User: The target is molybdenum cofactor biosynthesis protein MoaE from Actinomycetota.

Target sequence: MPRRGDRDPAARGGDAAGMNDPVIVTGLRDGPLDVVSLIKQIWRTDCGAVVTFEGTTRSPSEGRDVERLEYEAYEERASTQLRALAEEAVERFGLGGVVAVHRIGVVPVGEPSVVVGCAAAHRGEAFEGARWLIDRIKADAAIWKKEIFAGGERWVGVDG

Starting minibinder: EEEEKELFGLEDAEVEVVDRRRAEIPGLGWYNVLTLRLTNFRSLDPDILWRVTVISKEPFRSR

Folding the sequences together gives this model.
């Protein structure tokens, strides 16, 4: 019964910088994202705010009846990028917790493909961190999506 | 929704307030919860529905 990533200890999501013991949860997932569980992992008693961004595909999208998305990633590179970006967010915004998790493989319309969350003392830092982090993941991470619709398929990011 | 756009710097997005409430989180106390739906968000993929949840001990607007 091979289970890739199922038995990983929290070491990959552990303390990165040695400051105030921030909680960092990052990675790629082959199945549905449990948003509530991910948010609970970064919630700390010393943080007065948590902000999350959860992205799902709309249907219809741009006049097409999108049936599903398929995400591909250069898995080791993307995992390293997600962790590094989360660590940078902690440092830049003074965060106590960060989650940055992206689903790969087939993602049905209406299901989340990405969850980013930041916990901080105040909502300003948490919001700025989460927004910064999503922008950086979209710009830098080696993750691509393909839209599947009734009349065909299209790689997103080639034309826009 | 204009207040939320200004508060969070979301001027170039379509913002809908989906939920605004107070909630008790066991072991942590009472929080203000604001859930926004963002569409047409310029710096993010425009064909993705973004659900943003802000959970904060600080109020978002006066009563």
């Amino acid at each position: 019964m091979p289970r890739r990533g199922d038995r990983d200890p929290a070491a990959r999501g552990g303390d990165a910088a040695g400051m105030n013991d921030p909680v960092i949860v990052t990675g790629l997932r082959d199945g549905p994202l449990d948003v509530v569980s991910l948010i609970k992992q970064i919630w700390r008693t010393d943080c007065g705010a948590v902000v999350t961004f959860e992205g799902t595909t709309r249907s219809p999208s741009e006049g097409r009846d999108v049936e599903r998305l398929e995400y591909e990633a250069y898995e080791e590179r993307a995992s390293t990028q997600l962790r590094a970006l989360a660590e940078e967010a902690v440092e830049r915004f003074g965060l106590g917790g960060v989650v940055a998790v992206h689903r790969i493989g087939v993602v049905p319309v209406g299901e989340p493909s990405v969850v980013v969350g930041c916990a901080a003392a105040h909502r300003g830092e948490a919001f700025e961190g989460a927004r910064w982090l999503i922008d950086r993941i979209k710009a830098d991470a080696a993750i691509w999506k393909k839209e599947i619709f009734a009349g065909g398929e299209r790689w997103v990011g080639v034309d826009g | 929704e204009e207040e939320e756009k200004e508060l969070f710097g979301l001027e170039d997005a379509e913002v809908e307030v989906v939920d605004r409430r107070r909630a008790e989180i066991p072991g942590l106390g009472w929080y203000n919860v604001l859930t926004l739906r963002l569409t047409n968000f310029r710096s993010l993929d425009p064909d993705i529905l973004w659900r943003v949840t802000v959970i904060s001990k600080e109020p978002f607007r006066s009563r």

Expert: Every structure and binding outcome here is computed, with no experiment behind it.

User: Do the binder replacements L28M and S56W make predicted binding better or worse?

Expert: Neither; it looks about equal. In strand 2, M28 only grazes target W43 and T45, where leucine rested firmly. In strand 3, W56 adds target A49 to serine's contact with R123, but the binder's tail loses contacts with H122 and R123.

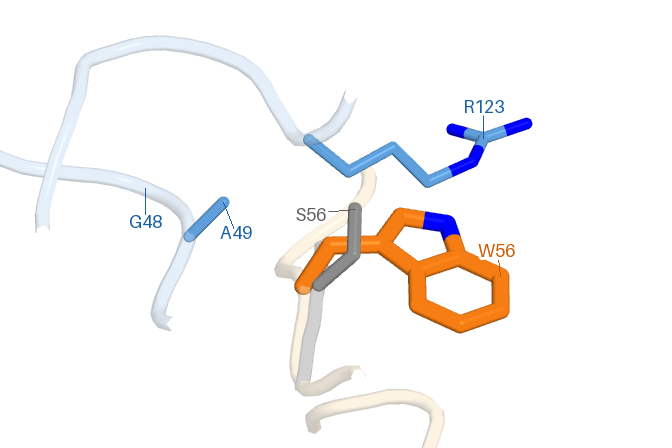
S56W near target G48, A49 and R123, with the old side chain gray, the new orange and target residues blue. These views use one predicted model apiece and draw its polar contacts as dashes; some don't hold up in repeat predictions, and the text doesn't count them.

User: Are L49D and T53N expected to enhance or reduce affinity?

Expert: Neither. Both strand 3 positions keep their backbone hydrogen bonds, to target T56 and T52 respectively. D49 adds a salt bridge to target R58, without evident benefit.

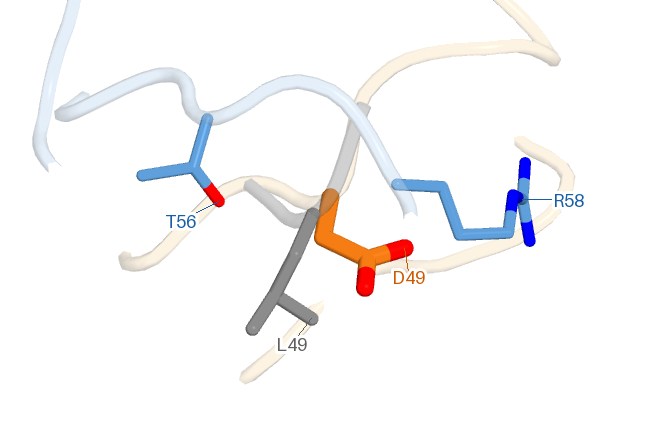
L49D beside target T56 and R58.

User: Is V52W with E58D worth trying?

Expert: Probably not; binding is predicted to fall. In strand 3, W52 reaches beyond target F53 to F127 and R131. In the tail, D58 loses glutamate's hydrogen bond to target H122 and salt bridge to R123, perhaps because aspartate is too short.

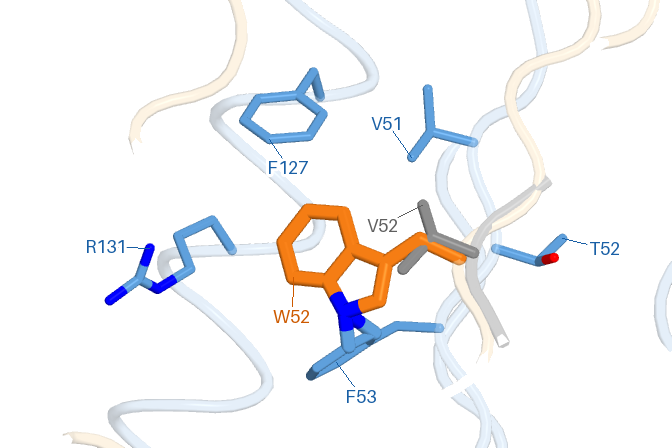
V52W among target V51, T52, F53, F127 and R131.

User: Better or worse with L44F and L49R?

Expert: Predicted binding is about level. Loop residue 44 moves from target F53 and I134 to K138. R49 keeps the backbone pairing with target T56, though its positive charge lies near R58.

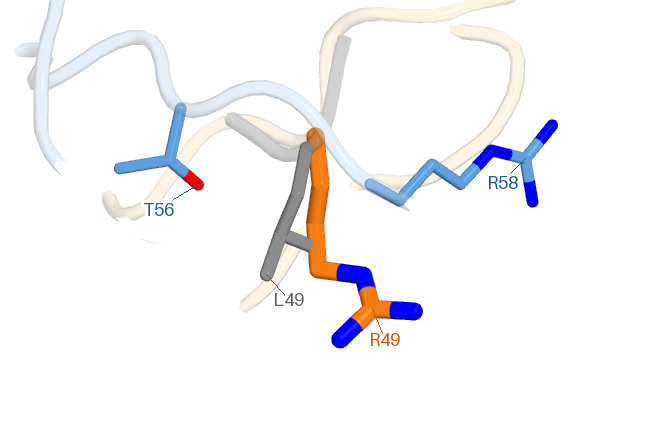
L49R beside target T56 and R58.

User: Should L44S and L49V raise or lower affinity?

Expert: They are expected to raise it, and this mutant becomes the working design. S44 gives up leucine's hydrophobic contacts, while binder R42 now leans on target R131. V49 stays paired with target T56 and meets R58. Valine's branched side chain favors strands, which may help, but neither replacement is tested alone.

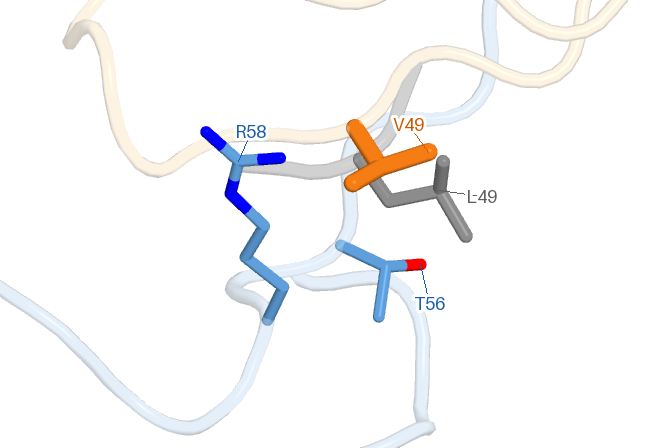
L49V beside target T56 and R58.

User: Is there a case for F8L with K57G?

Expert: Probably not; weaker binding is predicted. In the helix, L8 still touches target F127 but loses phenylalanine's contact with R123 and the backbone hydrogen bond to R131. G57, just past strand 3, stays hydrogen-bonded to target G48 but no longer nestles against it. Either loss could matter.

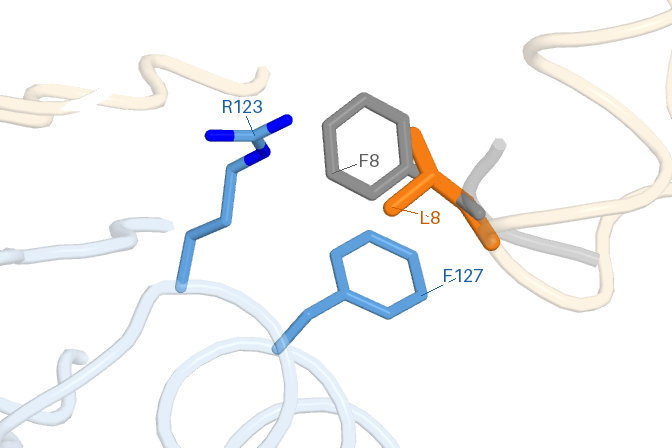
F8L near target R123 and F127.

User: How do F41L and V52F compare with the working design?

Expert: About equal in predicted binding. Loop residue L41 retains target F53 and R131, adding a backbone hydrogen bond to the latter, and F52 extends from F53 to V51 and F127. Binder F8 and G9 lose their bonds to R131, possibly offsetting those gains.

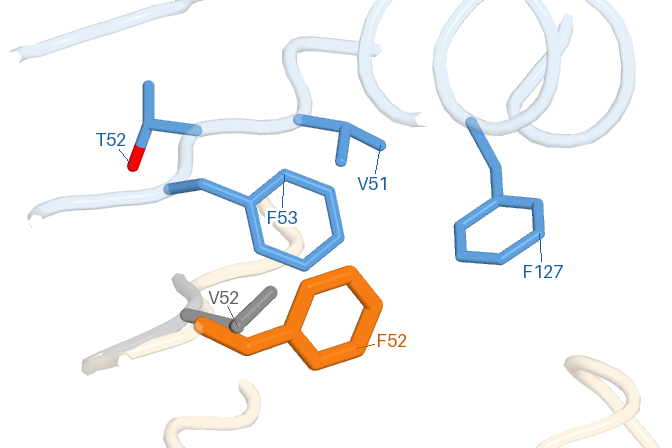
V52F among target V51, T52, F53 and F127.

User: Would R42S and R51H enhance affinity or reduce it?

Expert: Neither is expected. In the loop, S42 drops arginine's contact with target R131, but also the crowding of like charges. In strand 3, H51 loses side-chain contact with target E54 while preserving the backbone pairing.

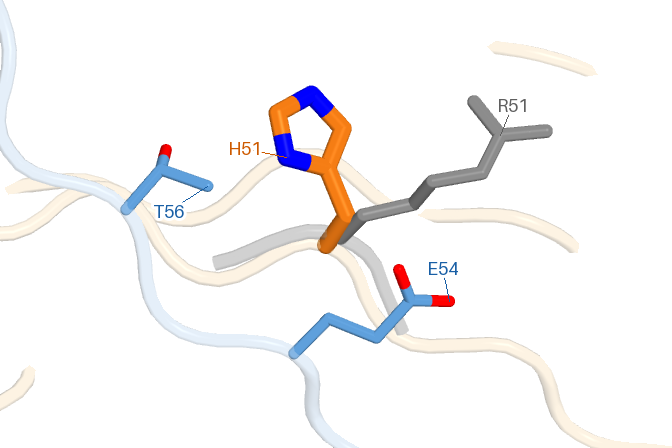
R51H near target E54 and T56.

User: Are I48E and F60L worth making?

Expert: Probably, yes. A gain in binding is predicted, and both enter the working design. At the start of strand 3, E48 trades isoleucine's contact with target G55 for a salt bridge to K138. In the tail, L60 largely withdraws from target R123, while binder E58 gains a hydrogen bond to that residue's backbone. Charge pairing is a plausible cause, though F60L may contribute.

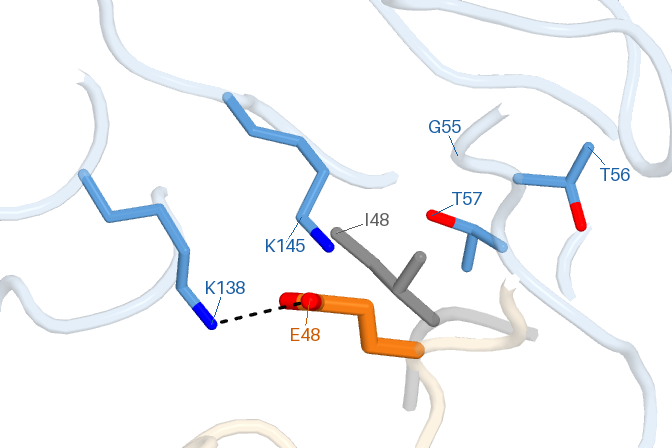
I48E with target G55, T56, T57, K138 and K145.

User: Do R42M and S43R leave binding stronger or weaker?

Expert: The prediction is about the same. M42 exchanges arginine's salt bridge to target D135 for contact along I134, D135 and K138, apparently an even trade. Its loop neighbor R43 finds no lasting partner, where serine only brushed target K138.

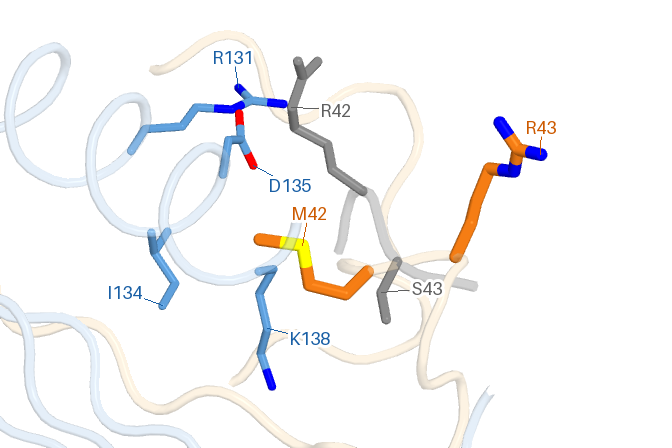
R42M and S43R near target R131, I134, D135 and K138.

User: What is the expected effect of L10V and L38D on affinity?

Expert: A large reduction. Loop residue V10 still touches target F127. In strand 2, D38 swaps leucine's faint contact with target F53 for a salt bridge to R131, but binder F8 and G9 lose their hydrogen bonds to R131, and F8 leaves F127. A charge beside this aromatic patch may unsettle the binder's helix and adjoining loop.

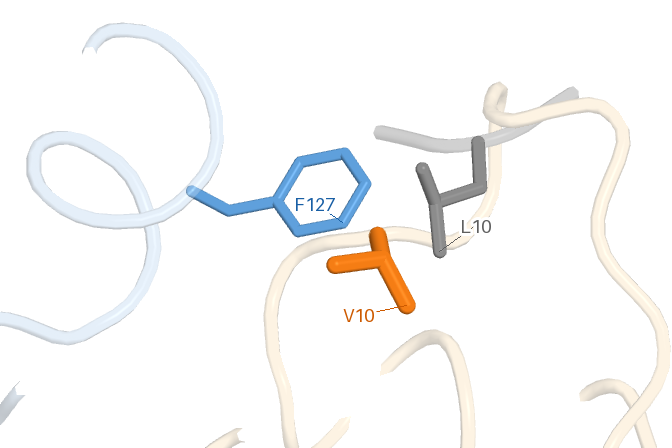
L10V beside target F127, with the old binder laid onto the new pose.

User: Would E58S with P59W pay off?

Expert: Probably not; binding is predicted to drop. S58 loses the hydrogen bonds and salt bridge to target H122 and R123, and W59 loses proline's backbone bond to R123. Both mutants that shorten E58 fare worse, suggesting its reach matters, although each carries another replacement.

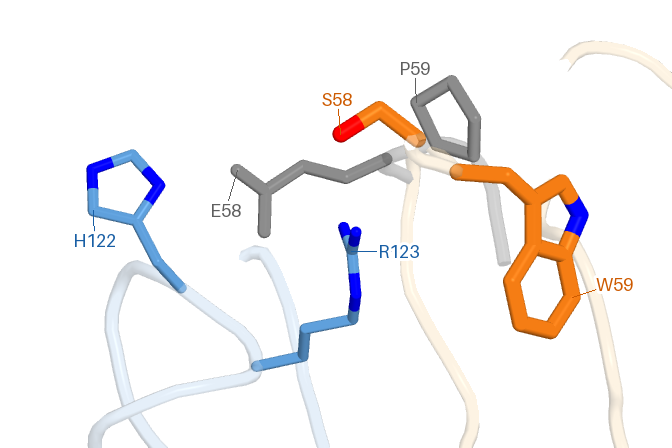
E58S and P59W near target H122 and R123.

User: Better or worse with D47W and V49N?

Expert: Worse, by prediction, and the contacts don't explain it well. Loop residue W47 keeps its backbone bond to target R58, removes a negative charge near E62 and E147, and lies against S61 and E62. N49 retains valine's contacts with target T56 and R58.

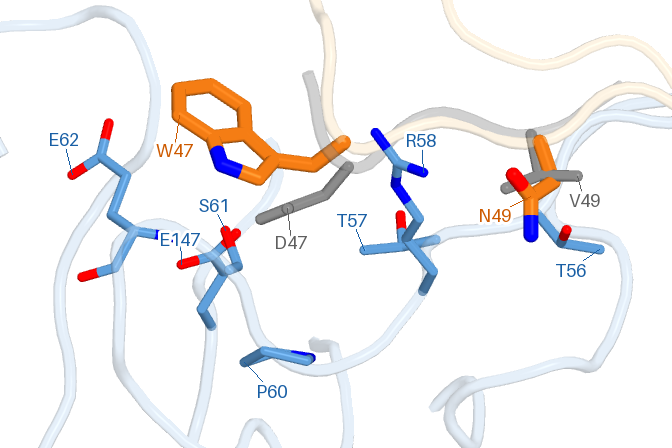
D47W and V49N with target T56, T57, R58, P60, S61, E62 and E147.

User: Are E4P and Y31R likely to be affinity-enhancing or affinity-reducing?

Expert: They are expected to be enhancing, and the working design takes both. Helix position 4 has no persistent target contact before or after. In strand 2, R31 leaves tyrosine's spot against target W43 and skims C47 and G48. Binder K57 settles against G48, while I55 leaves W43. These shifts offer no clear reason for the gain.

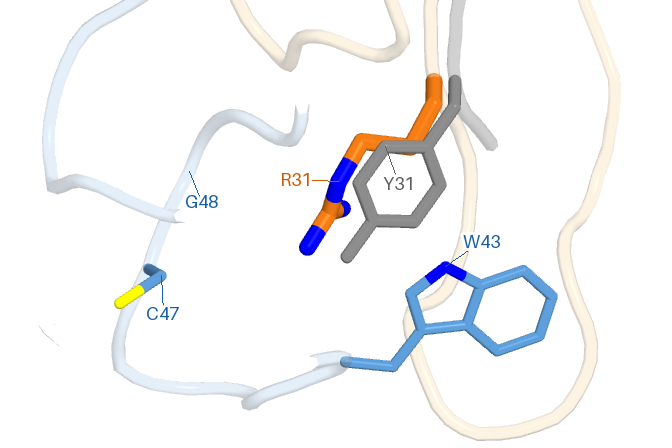
Y31R near target W43, C47 and G48.

User: Anything to gain from V49Y and R51N?

Expert: Not for binding; no change is expected. Y49 spreads across target T56, T57 and R58, while N51 loses side-chain contact with target E54. Both keep their backbone pairing, which these replacements seem to leave undisturbed.

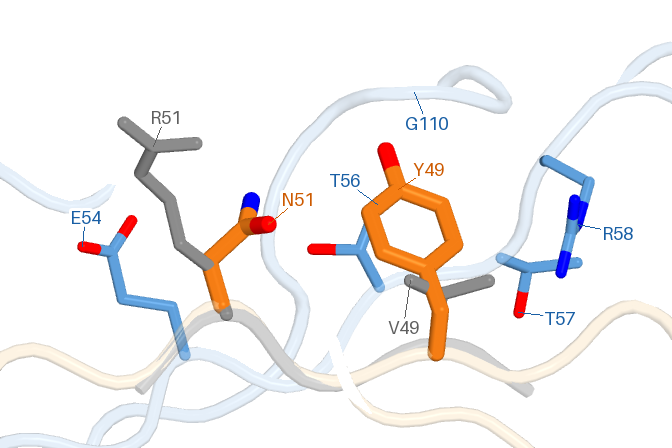
V49Y and R51N with target E54, T56, T57, R58 and G110.

User: Do R31L and D45S improve or worsen binding?

Expert: They are predicted to worsen it. L31 restores hydrophobic contact with target W43. Loop residue S45 loses aspartate's salt bridge to target K145, although binder E48 picks up that lysine. Losing either the arginine or the aspartate could be responsible.

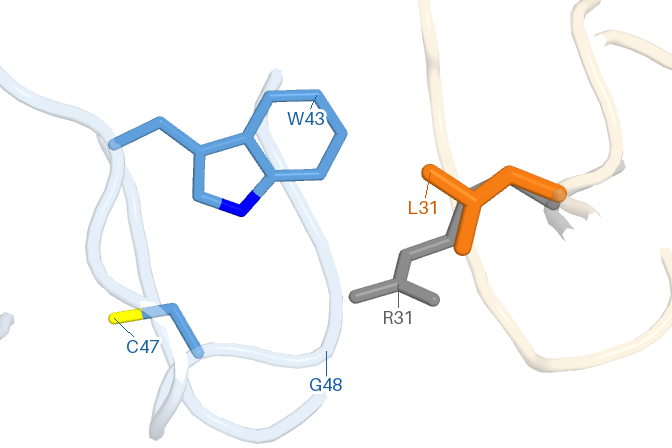
R31L near target W43, C47 and G48.

User: Which way should L7R and R51H move affinity?

Expert: A reduction is expected. In the helix, R7 puts a positive charge near target R123, which leucine only brushed. H51 again loses side-chain contact with target E54. Since R51H was tolerated in an earlier pairing, repulsion at position 7 seems the likelier cause.

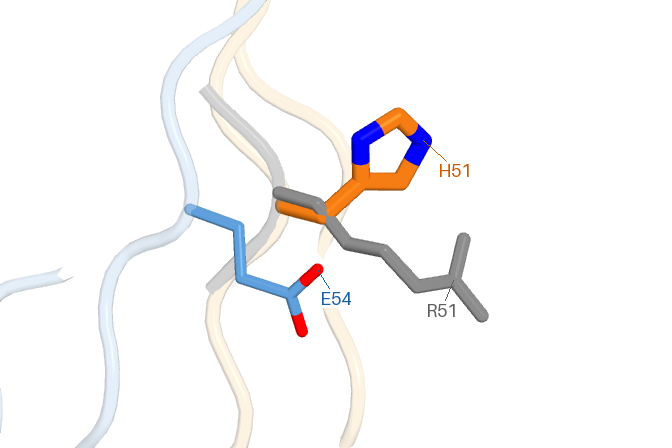
R51H beside target E54.

User: Are L28Y and R42H worth it?

Expert: Not for binding, which is predicted to hold steady. Y28 stays against target W43, adds a hydrogen bond to its backbone, and touches T45 instead of R44. H42 leaves target R131, remains near K138, and turns the D135 salt bridge into a hydrogen bond. Neither is carried forward.

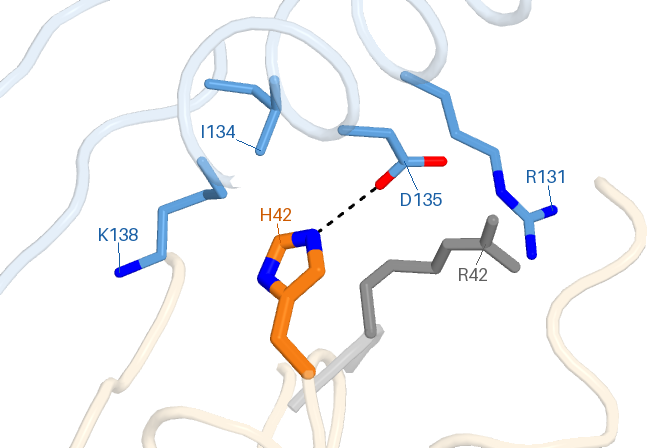
R42H near target R131, I134, D135 and K138.

User: Which design is best overall?

Expert: The one carrying E4P, Y31R, L44S, I48E, L49V and F60L. It is predicted to bind far better than the start, with a confidently modelled interface.

Final sequence: EEEPKELFGLEDAEVEVVDRRRAEIPGLGWRNVLTLRLTNFRSSDPDEVWRVTVISKEPLRSR

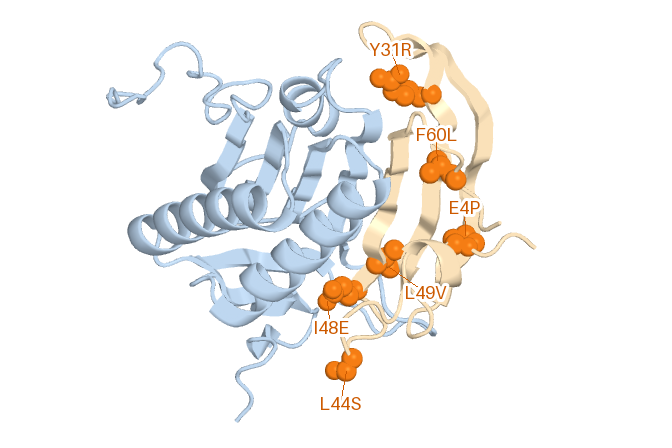
The final complex, with the target pale blue, the binder pale orange and side chains that differ from the start as orange spheres.

User: What does this target want from a binder?

Expert: The predictions favor an extended strand, binder residues 47 to 57, pairing its backbone with target G48 through R58. Within it, W50 covers target F53, V114 and I134, and hydrophobic V52 and V54 meet F53 and F127 respectively. Positions 49, 51 and 53 accept varied side chains, though the best design has valine at 49.

Around that strand, the favored designs keep aromatic F8 and hydrophobic L10 against target F127, the backbone of F8 and G9 bonded to R131, and I25 and L28 against W43. Acidic side chains meet the target's positive charges: D45 with K145, E48 with K138, and E58 with R123. Small, polar S44 and charged R31 belong to improved mutants, without individual proof.

The predictions argue against shortening E58, shrinking F8, adding positive charge near target R123 and, most strongly, combining L10V with L38D. All these cautions come from paired replacements. Extra bulk or a new salt bridge often brings no predicted gain, especially when existing contacts are lost in exchange.